# Designing a minibinder for the MVP1 PX domain

The target is the PX domain of sorting nexin MVP1 from Cryptococcus neoformans var. neoformans serotype D.

Target: WKDQERIVVTLIPEKEGWFLQKYRIESDKRGEGPVARRYSDFVWLMDVLEKRYPFRILPPLPPKRINPSSAFLEARRLALIRLLSFLTAHPVLRTDACLNIFLTSSSFE

Starting binder: NNGENEGENSPKYQEFKKKLDKIKAETDKKLKGKSKKEKDEILLDFERRVKKLMEEFGYKKFSKKQQERILQLVQDYVDSN

Structure prediction before any mutation:
């Protein structure tokens, strides 16, 4: 078959912020976006998925670090791409409504 | 014997933490009922207020452990909201 869903995650520069780093997220299969998400939004997503699928092994969130370097932030960005790519490639998880809201909603709450 | 060392007993560091907790409490009230976009702006203002507090207290004069603890508290607060 053709390709699995392609996920793009980019860092959004923040003026004056330390820890309010946002990630621009695009999916080529969902038709909406791009959307902006904070690290806490990924925490929410994984908490919800753990509760909805308690018997599945889910990928871990990349770690936090105080005063992250540019190299650390780049590694985190790549890890978030891998995490979302895993979720969207999974035949059950890719159809999850909360994942769809995370990837598409501009009013994510 | 306070369990945590010289940092926790410093009157200036303890005063800083009290004021930080006050800023957190005020920010908690502002965050209630806000949209995600509005919360982001409120949290950015929280970070600016903490930066001002750090300048007022001479943050660099705190020990390295105290400095790291302060940043961890700020990061944890922002990430929980």
């Amino acid at each position: 078959w053709k390709d699995q869903e392609r996920i793009v995650v980019t860092l959004i520069p923040e003026k004056e912020g330390w820890f309010l780093q946002k990630y621009r997220i695009e999916s080529d299969k969902r038709g909406e976006g791009p959307v902006a998400r904070r690290y806490s939004d990924f925490v929410w997503l994984m908490d919800v998925l753990e509760k909805r699928y308690p018997f599945r092994i889910l990928p871990p969130l990349p770690p936090k670090r105080i005063n992250p370097s540019s190299a650390f932030l780049e590694a985190r960005r790549l890890a978030l791409i891998r995490l979302l790519s895993f979720l969207t490639a999974h035949p059950v998880l890719r159809t999850d409504a909360c994942l769809n809201i995370f990837l598409t909603s501009s009013s994510f709450e | 014997n306070n369990g945590e060392n010289e940092g926790e007993n410093s009157p200036k560091y303890q005063e800083f933490k009290k004021k930080l907790d006050k800023i957190k409490a005020e920010t908690d009230k502002k965050l209630k009922g806000k949209s995600k976009k509005e919360k982001d702006e409120i949290l950015l203002d929280f970070e600016r207020r903490v930066k001002k507090l750090m300048e007022e207290f001479g943050y660099k004069k705190f020990s390295k452990k105290q400095q790291e603890r302060i940043l961890q508290l700020v990061q944890d607060y922002v990430d929980s909201n």

All structures and shifts in binding here are computed predictions, with no measurement to confirm them.

## The contact faces of helices 3 and 4

Problem: Is the D40P, L43V variant predicted to bind less well than the baseline, here the starting binder?

Solution: Yes, less well. In helix 3, baseline D40 forms salt bridges with target K22 and R38, while L43 touches target L20. The variant has no reliable placement. Proline removes the charge and may distort the helix, but the shorter valine could also contribute.

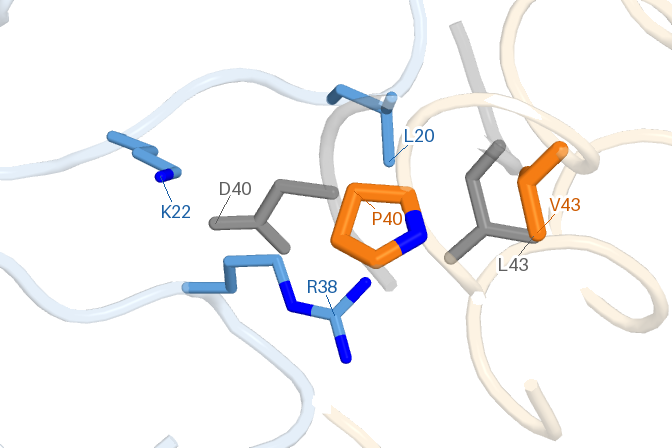
D40P and L43V beside target L20, K22 and R38, with old side chains gray, new ones orange and target residues blue. These views use one predicted model apiece and draw its polar contacts as dashes; the text counts only contacts that most of the models share.

Problem: How does predicted binding shift, if at all, with D40Q and V74L?

Solution: It shifts downward, and the pose is uncertain. Neutral glutamine cannot keep the salt bridges of binder D40. In helix 4, V74 rests against target F19, where leucine may fit differently. Either change could be responsible.

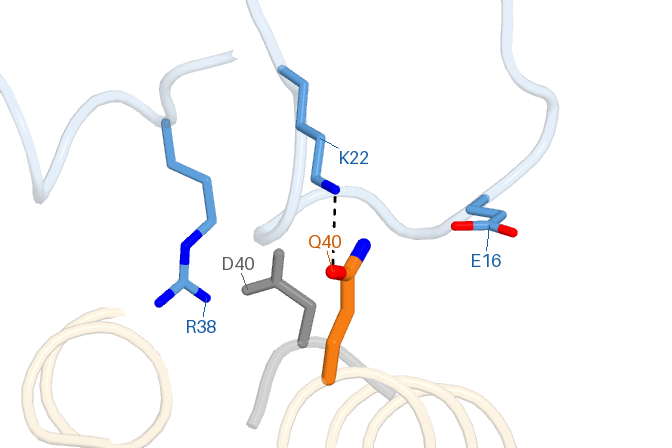
D40Q near target E16, K22 and R38.

Problem: Would R48Y with M54I make modelled binding worse or better?

Solution: Worse. In helix 3, baseline R48 has no lasting target contact, while M54 lies against target W18. Branched isoleucine may follow that ring less easily than flexible methionine, though there is no dependable pose to check.

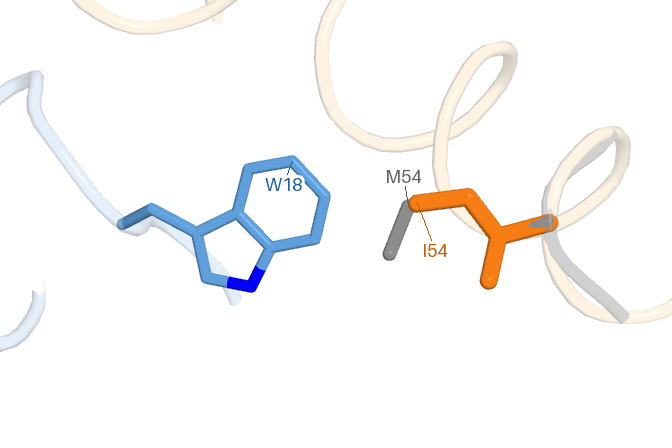
M54I beside target W18, overlaid on the baseline pose.

Problem: Is the K36Y, Q72V variant expected to bind less well than the baseline?

Solution: No, about as well, and the baseline stays. Binder K36 pairs with target D41 but sits near positive R38. Tyrosine gives up both charge interactions, hydrogen-bonds to target D41 and the A36 backbone, and lies against R38 and, as before, F108. Gains and losses may cancel. Binder position 72 touches target I66 either way, and binder N81 gains a backbone hydrogen bond to target S40.

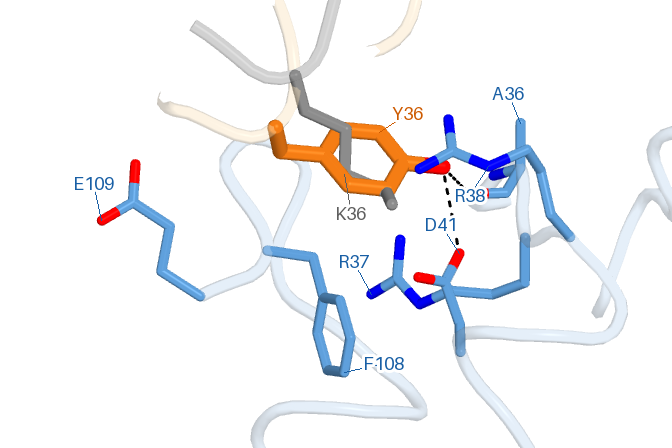
K36Y among target A36, R37, R38, D41, F108 and E109.

## Helix 3 along the target's W18 loop

Problem: What happens to predicted binding with L43W and K51N?

Solution: It falls, and no clear pose emerges. Baseline L43 meets target L20, and K51 lies along target W18. Tryptophan may crowd the former site, or asparagine may be too short to cover the latter.

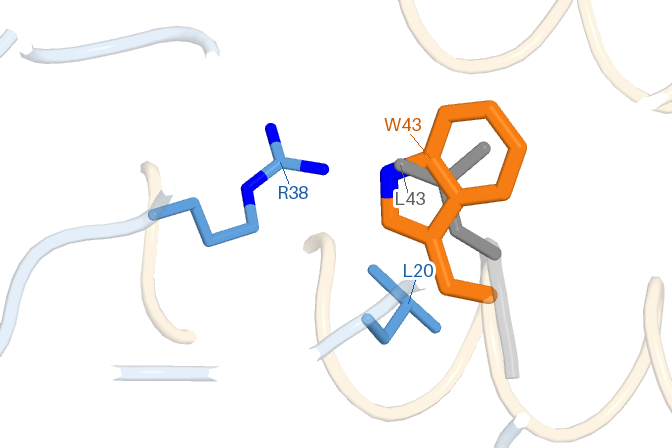
L43W near target L20 and R38, overlaid on the baseline pose.

Problem: Would E47Q with V74I make computed binding worse or better?

Solution: Neither, so they are not kept. Binder E47 hydrogen-bonds to the backbone of target W18 and F19. Glutamine extends that bonding to target E16 and L20, while binder I74 preserves contact with target F19. A charge at position 47 seems dispensable, and extra hydrogen bonds need not bring a gain.

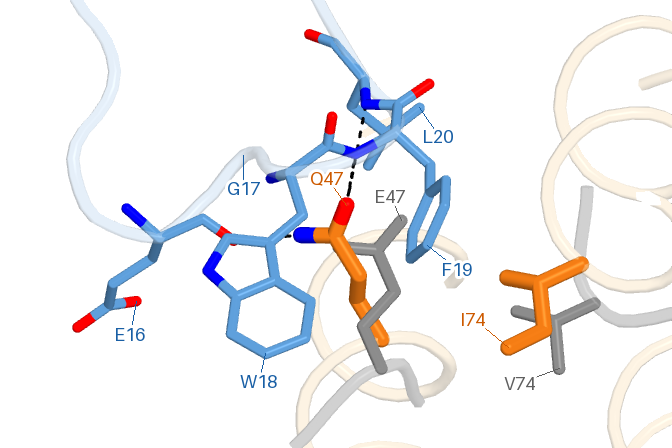
E47Q and V74I beside target E16 through L20.

Problem: Is the E47V, V50L variant predicted to bind less well than the baseline?

Solution: No, about as well, and the baseline stays. V47 trades backbone hydrogen bonds for nonpolar contact with target F19 and L20. Binder position 50 goes from grazing target W18 to resting on F19. Binder K51 leaves target W18 for a salt bridge with E16 and a hydrogen bond to the K15 backbone, while binder M54 and Q75 lose contact with target W18 and F19, respectively. These exchanges appear to balance.

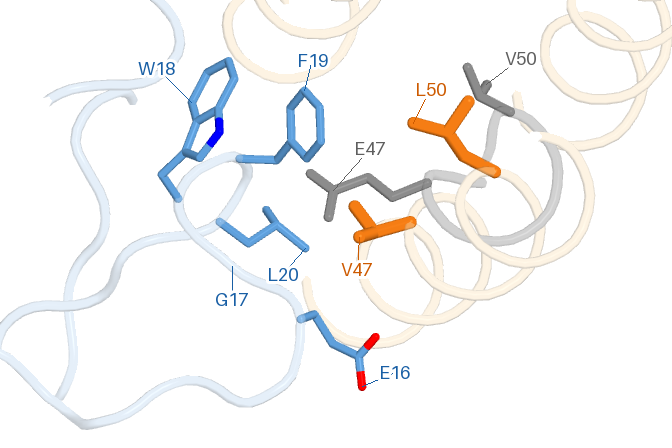
E47V and V50L beside target E16 through L20.

Problem: How does modelled binding shift, if at all, with K51E and Q72R?

Solution: It shifts downward. Baseline K51 touches target W18, and Q72 touches target I66. Glutamate might be repelled by target E16, or arginine might suit a nonpolar neighbor poorly, but the variant's contacts cannot be trusted.

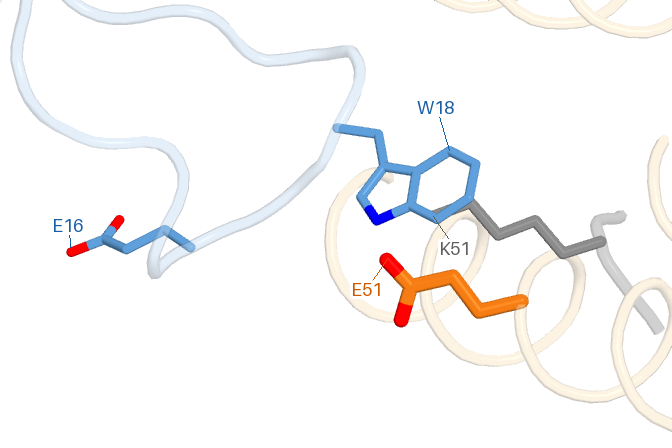
K51E near target E16 and W18.

Problem: Would E47W with V50W make predicted binding worse or better?

Solution: Worse, with no settled pose. Baseline E47 bonds to the target loop's backbone, and V50 only brushes target W18. Since smaller nonpolar residues are tolerated at these positions, excess bulk is a plausible cause.

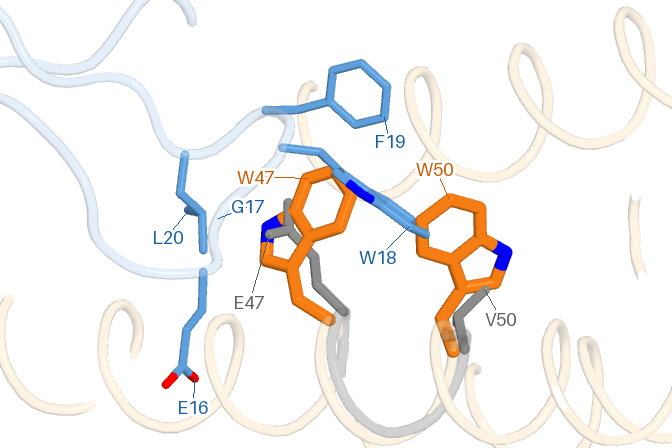
E47W and V50W beside target E16 through L20, overlaid on the baseline pose.

Problem: Is the E47D, D76Y variant expected to bind less well than the baseline?

Solution: No, far better, and it becomes the baseline. D47 keeps the hydrogen bonds to the backbone of target W18 and F19 and adds L20. In helix 4, D76 hardly reaches target K64, whereas Y76 lies against K64 and R65. Binder R48, M54 and Q75 also gain contacts with target E16, F19 and Q21, respectively. The shorter acid may hold the loop more snugly, and the ring may suit the long basic side chains, but their contributions cannot be separated.

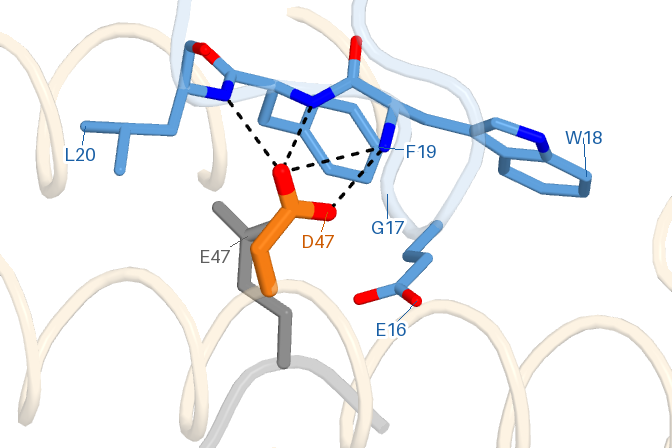
E47D beside target E16 through L20.

Problem: Which way, if any, does predicted binding move with V50A and K51Q?

Solution: Sharply upward, and both changes join the baseline. Binder K51 simply leans on target W18, whereas glutamine also hydrogen-bonds to it and to the target E16 backbone. Alanine gives up a marginal contact with target F19, and binder R48 stops packing against target E16. The new hydrogen bonds plausibly help, although alanine may also make room.

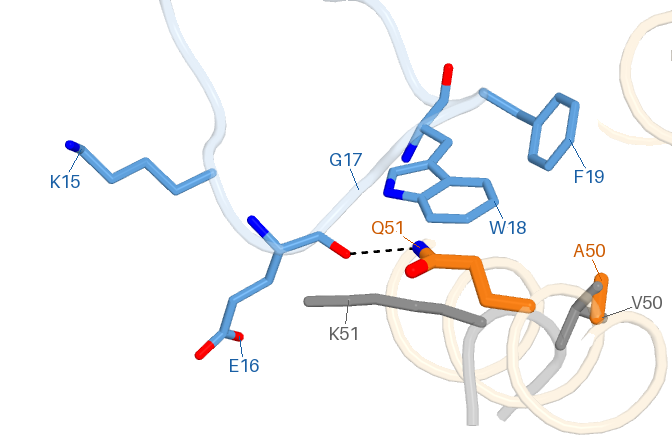
K51Q and V50A beside target K15 through F19.

## Around target W18 and F19, and the interface edges

Problem: Would Q51L with Q75M make modelled binding worse or better?

Solution: Far worse, without a reliable pose. Baseline Q75, in helix 4, touches target F19 and hydrogen-bonds to its backbone and to target Q21. Nonpolar replacements cannot reproduce the bonding of either binder glutamine, which may explain the loss.

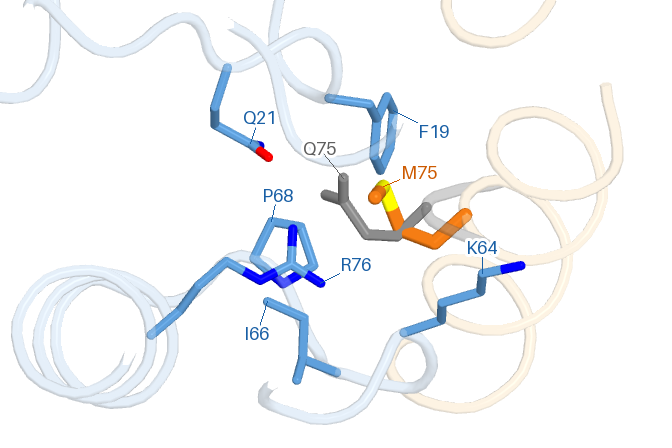
Q75M near target F19, Q21 and I66, overlaid on the baseline pose.

Problem: Is the Q51Y, N81K variant predicted to bind less well than the baseline?

Solution: Yes, far less well. Y51 still touches target W18 but loses glutamine's hydrogen bonds. At the binder's end, K81 keeps the backbone bond to target R38 but not S40. Binder L44, M54 and Y76 also lose contact with target L20, W18 and R65, respectively, suggesting a wider loosening.

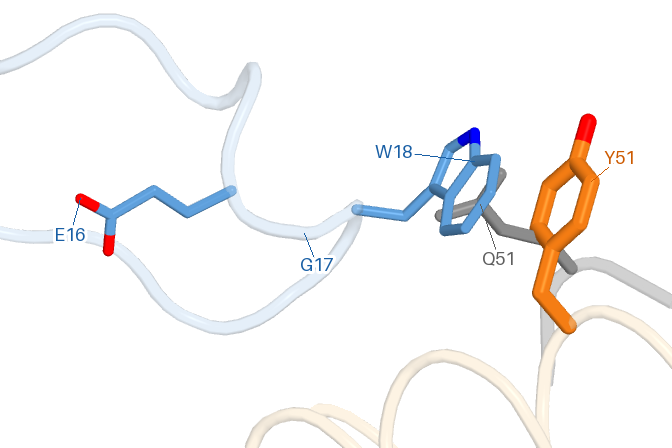
Q51Y beside target E16, G17 and W18.

Problem: How does computed binding shift, if at all, with S35T and L71F?

Solution: It shifts downward. Binder loop position 35 still skims target E109, and position 71 in helix 4 still meets target F19 and P68. Binder Y59 even gains contact with target W18. The contacts do not explain the decline.

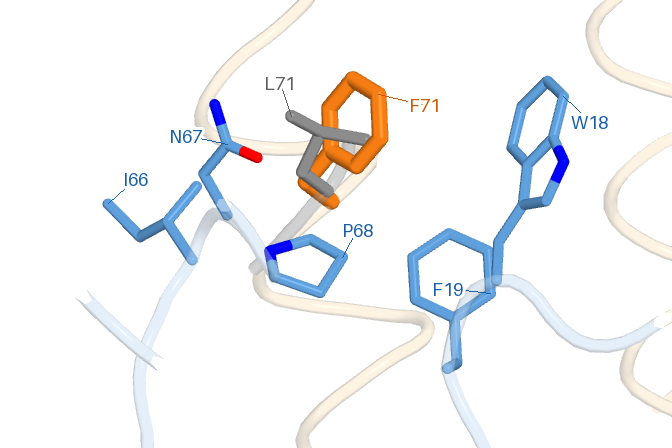
L71F among target W18, F19, I66, N67 and P68.

Problem: Would L43K with Q51F make predicted binding worse or better?

Solution: Far worse, and the placement is unresolved. Lysine brings a charge to where binder L43 covers target L20, and phenylalanine cannot form the hydrogen bonds of binder Q51. Both are plausible costs.

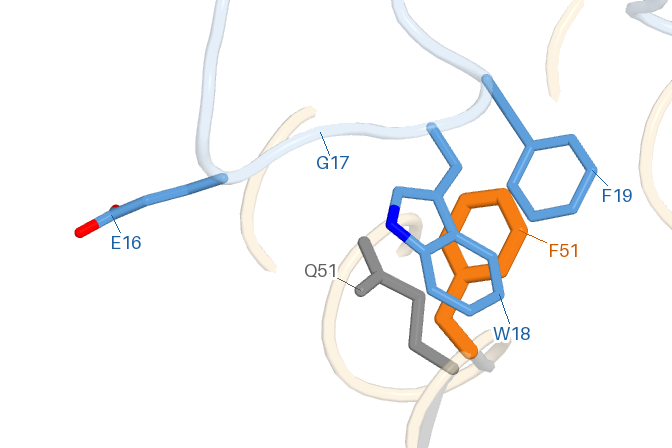
Q51F beside target E16 through F19, overlaid on the baseline pose.

Problem: Is the Q51K, Q75L variant expected to bind less well than the baseline?

Solution: Yes, far less well. K51 retains contact with target W18, and L75 spreads across target F19 and R65 through P68, but the glutamines' hydrogen bonds disappear. Binder M54 and L71 also lose target W18 and F19, respectively. Broader packing at position 75 apparently fails to compensate.

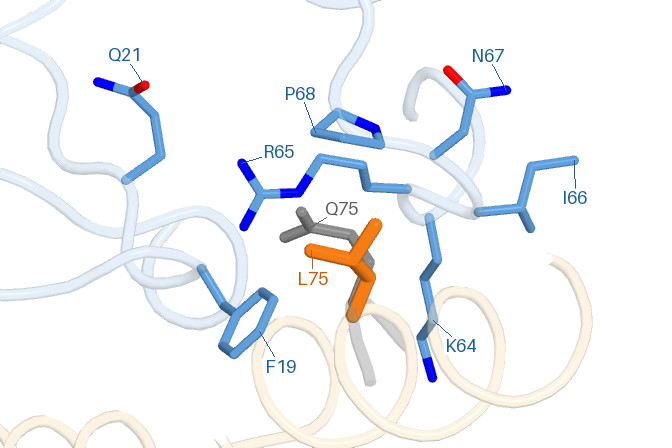
Q75L among target F19, Q21 and K64 through P68.

## The whole interface

The best design carries E47D, V50A, K51Q and D76Y, and is predicted to bind far better than the start.

Final binder: NNGENEGENSPKYQEFKKKLDKIKAETDKKLKGKSKKEKDEILLDFDRRAQKLMEEFGYKKFSKKQQERILQLVQYYVDSN

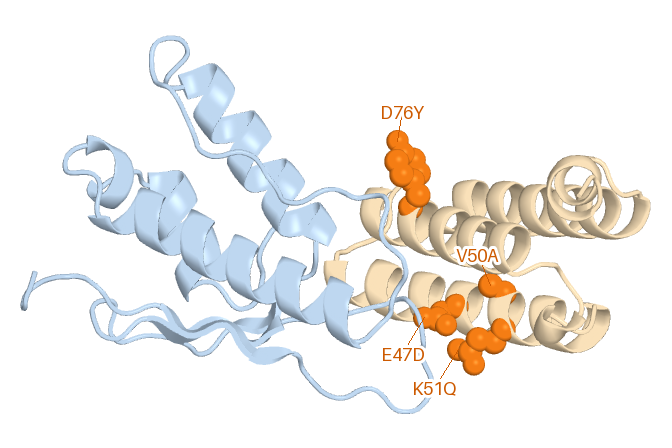
The final complex, with the target pale blue, the binder pale orange and changed side chains as orange spheres.

The predictions favor a binder that hydrogen-bonds to the target's E16 to Q21 loop while covering its exposed W18, F19 and L20. On the binder, aspartate at 47 and glutamines at 51 and 75 supply the bonds, and L43, L44, M54, L71, V74 and V78 supply the nonpolar cover. A small residue at 50 and a tyrosine at 76 accompany the gains, though neither is tested alone. Beyond these, binder D40 pairs with target K22 and R38, binder D79 with target R76, and binder K36 with target D41.

With the caution that every change comes paired with another, the predictions disfavor removing the binder's acid at 40, replacing its leucine at 43, putting tryptophans at 47 and 50, or giving up the glutamines at 51 and 75.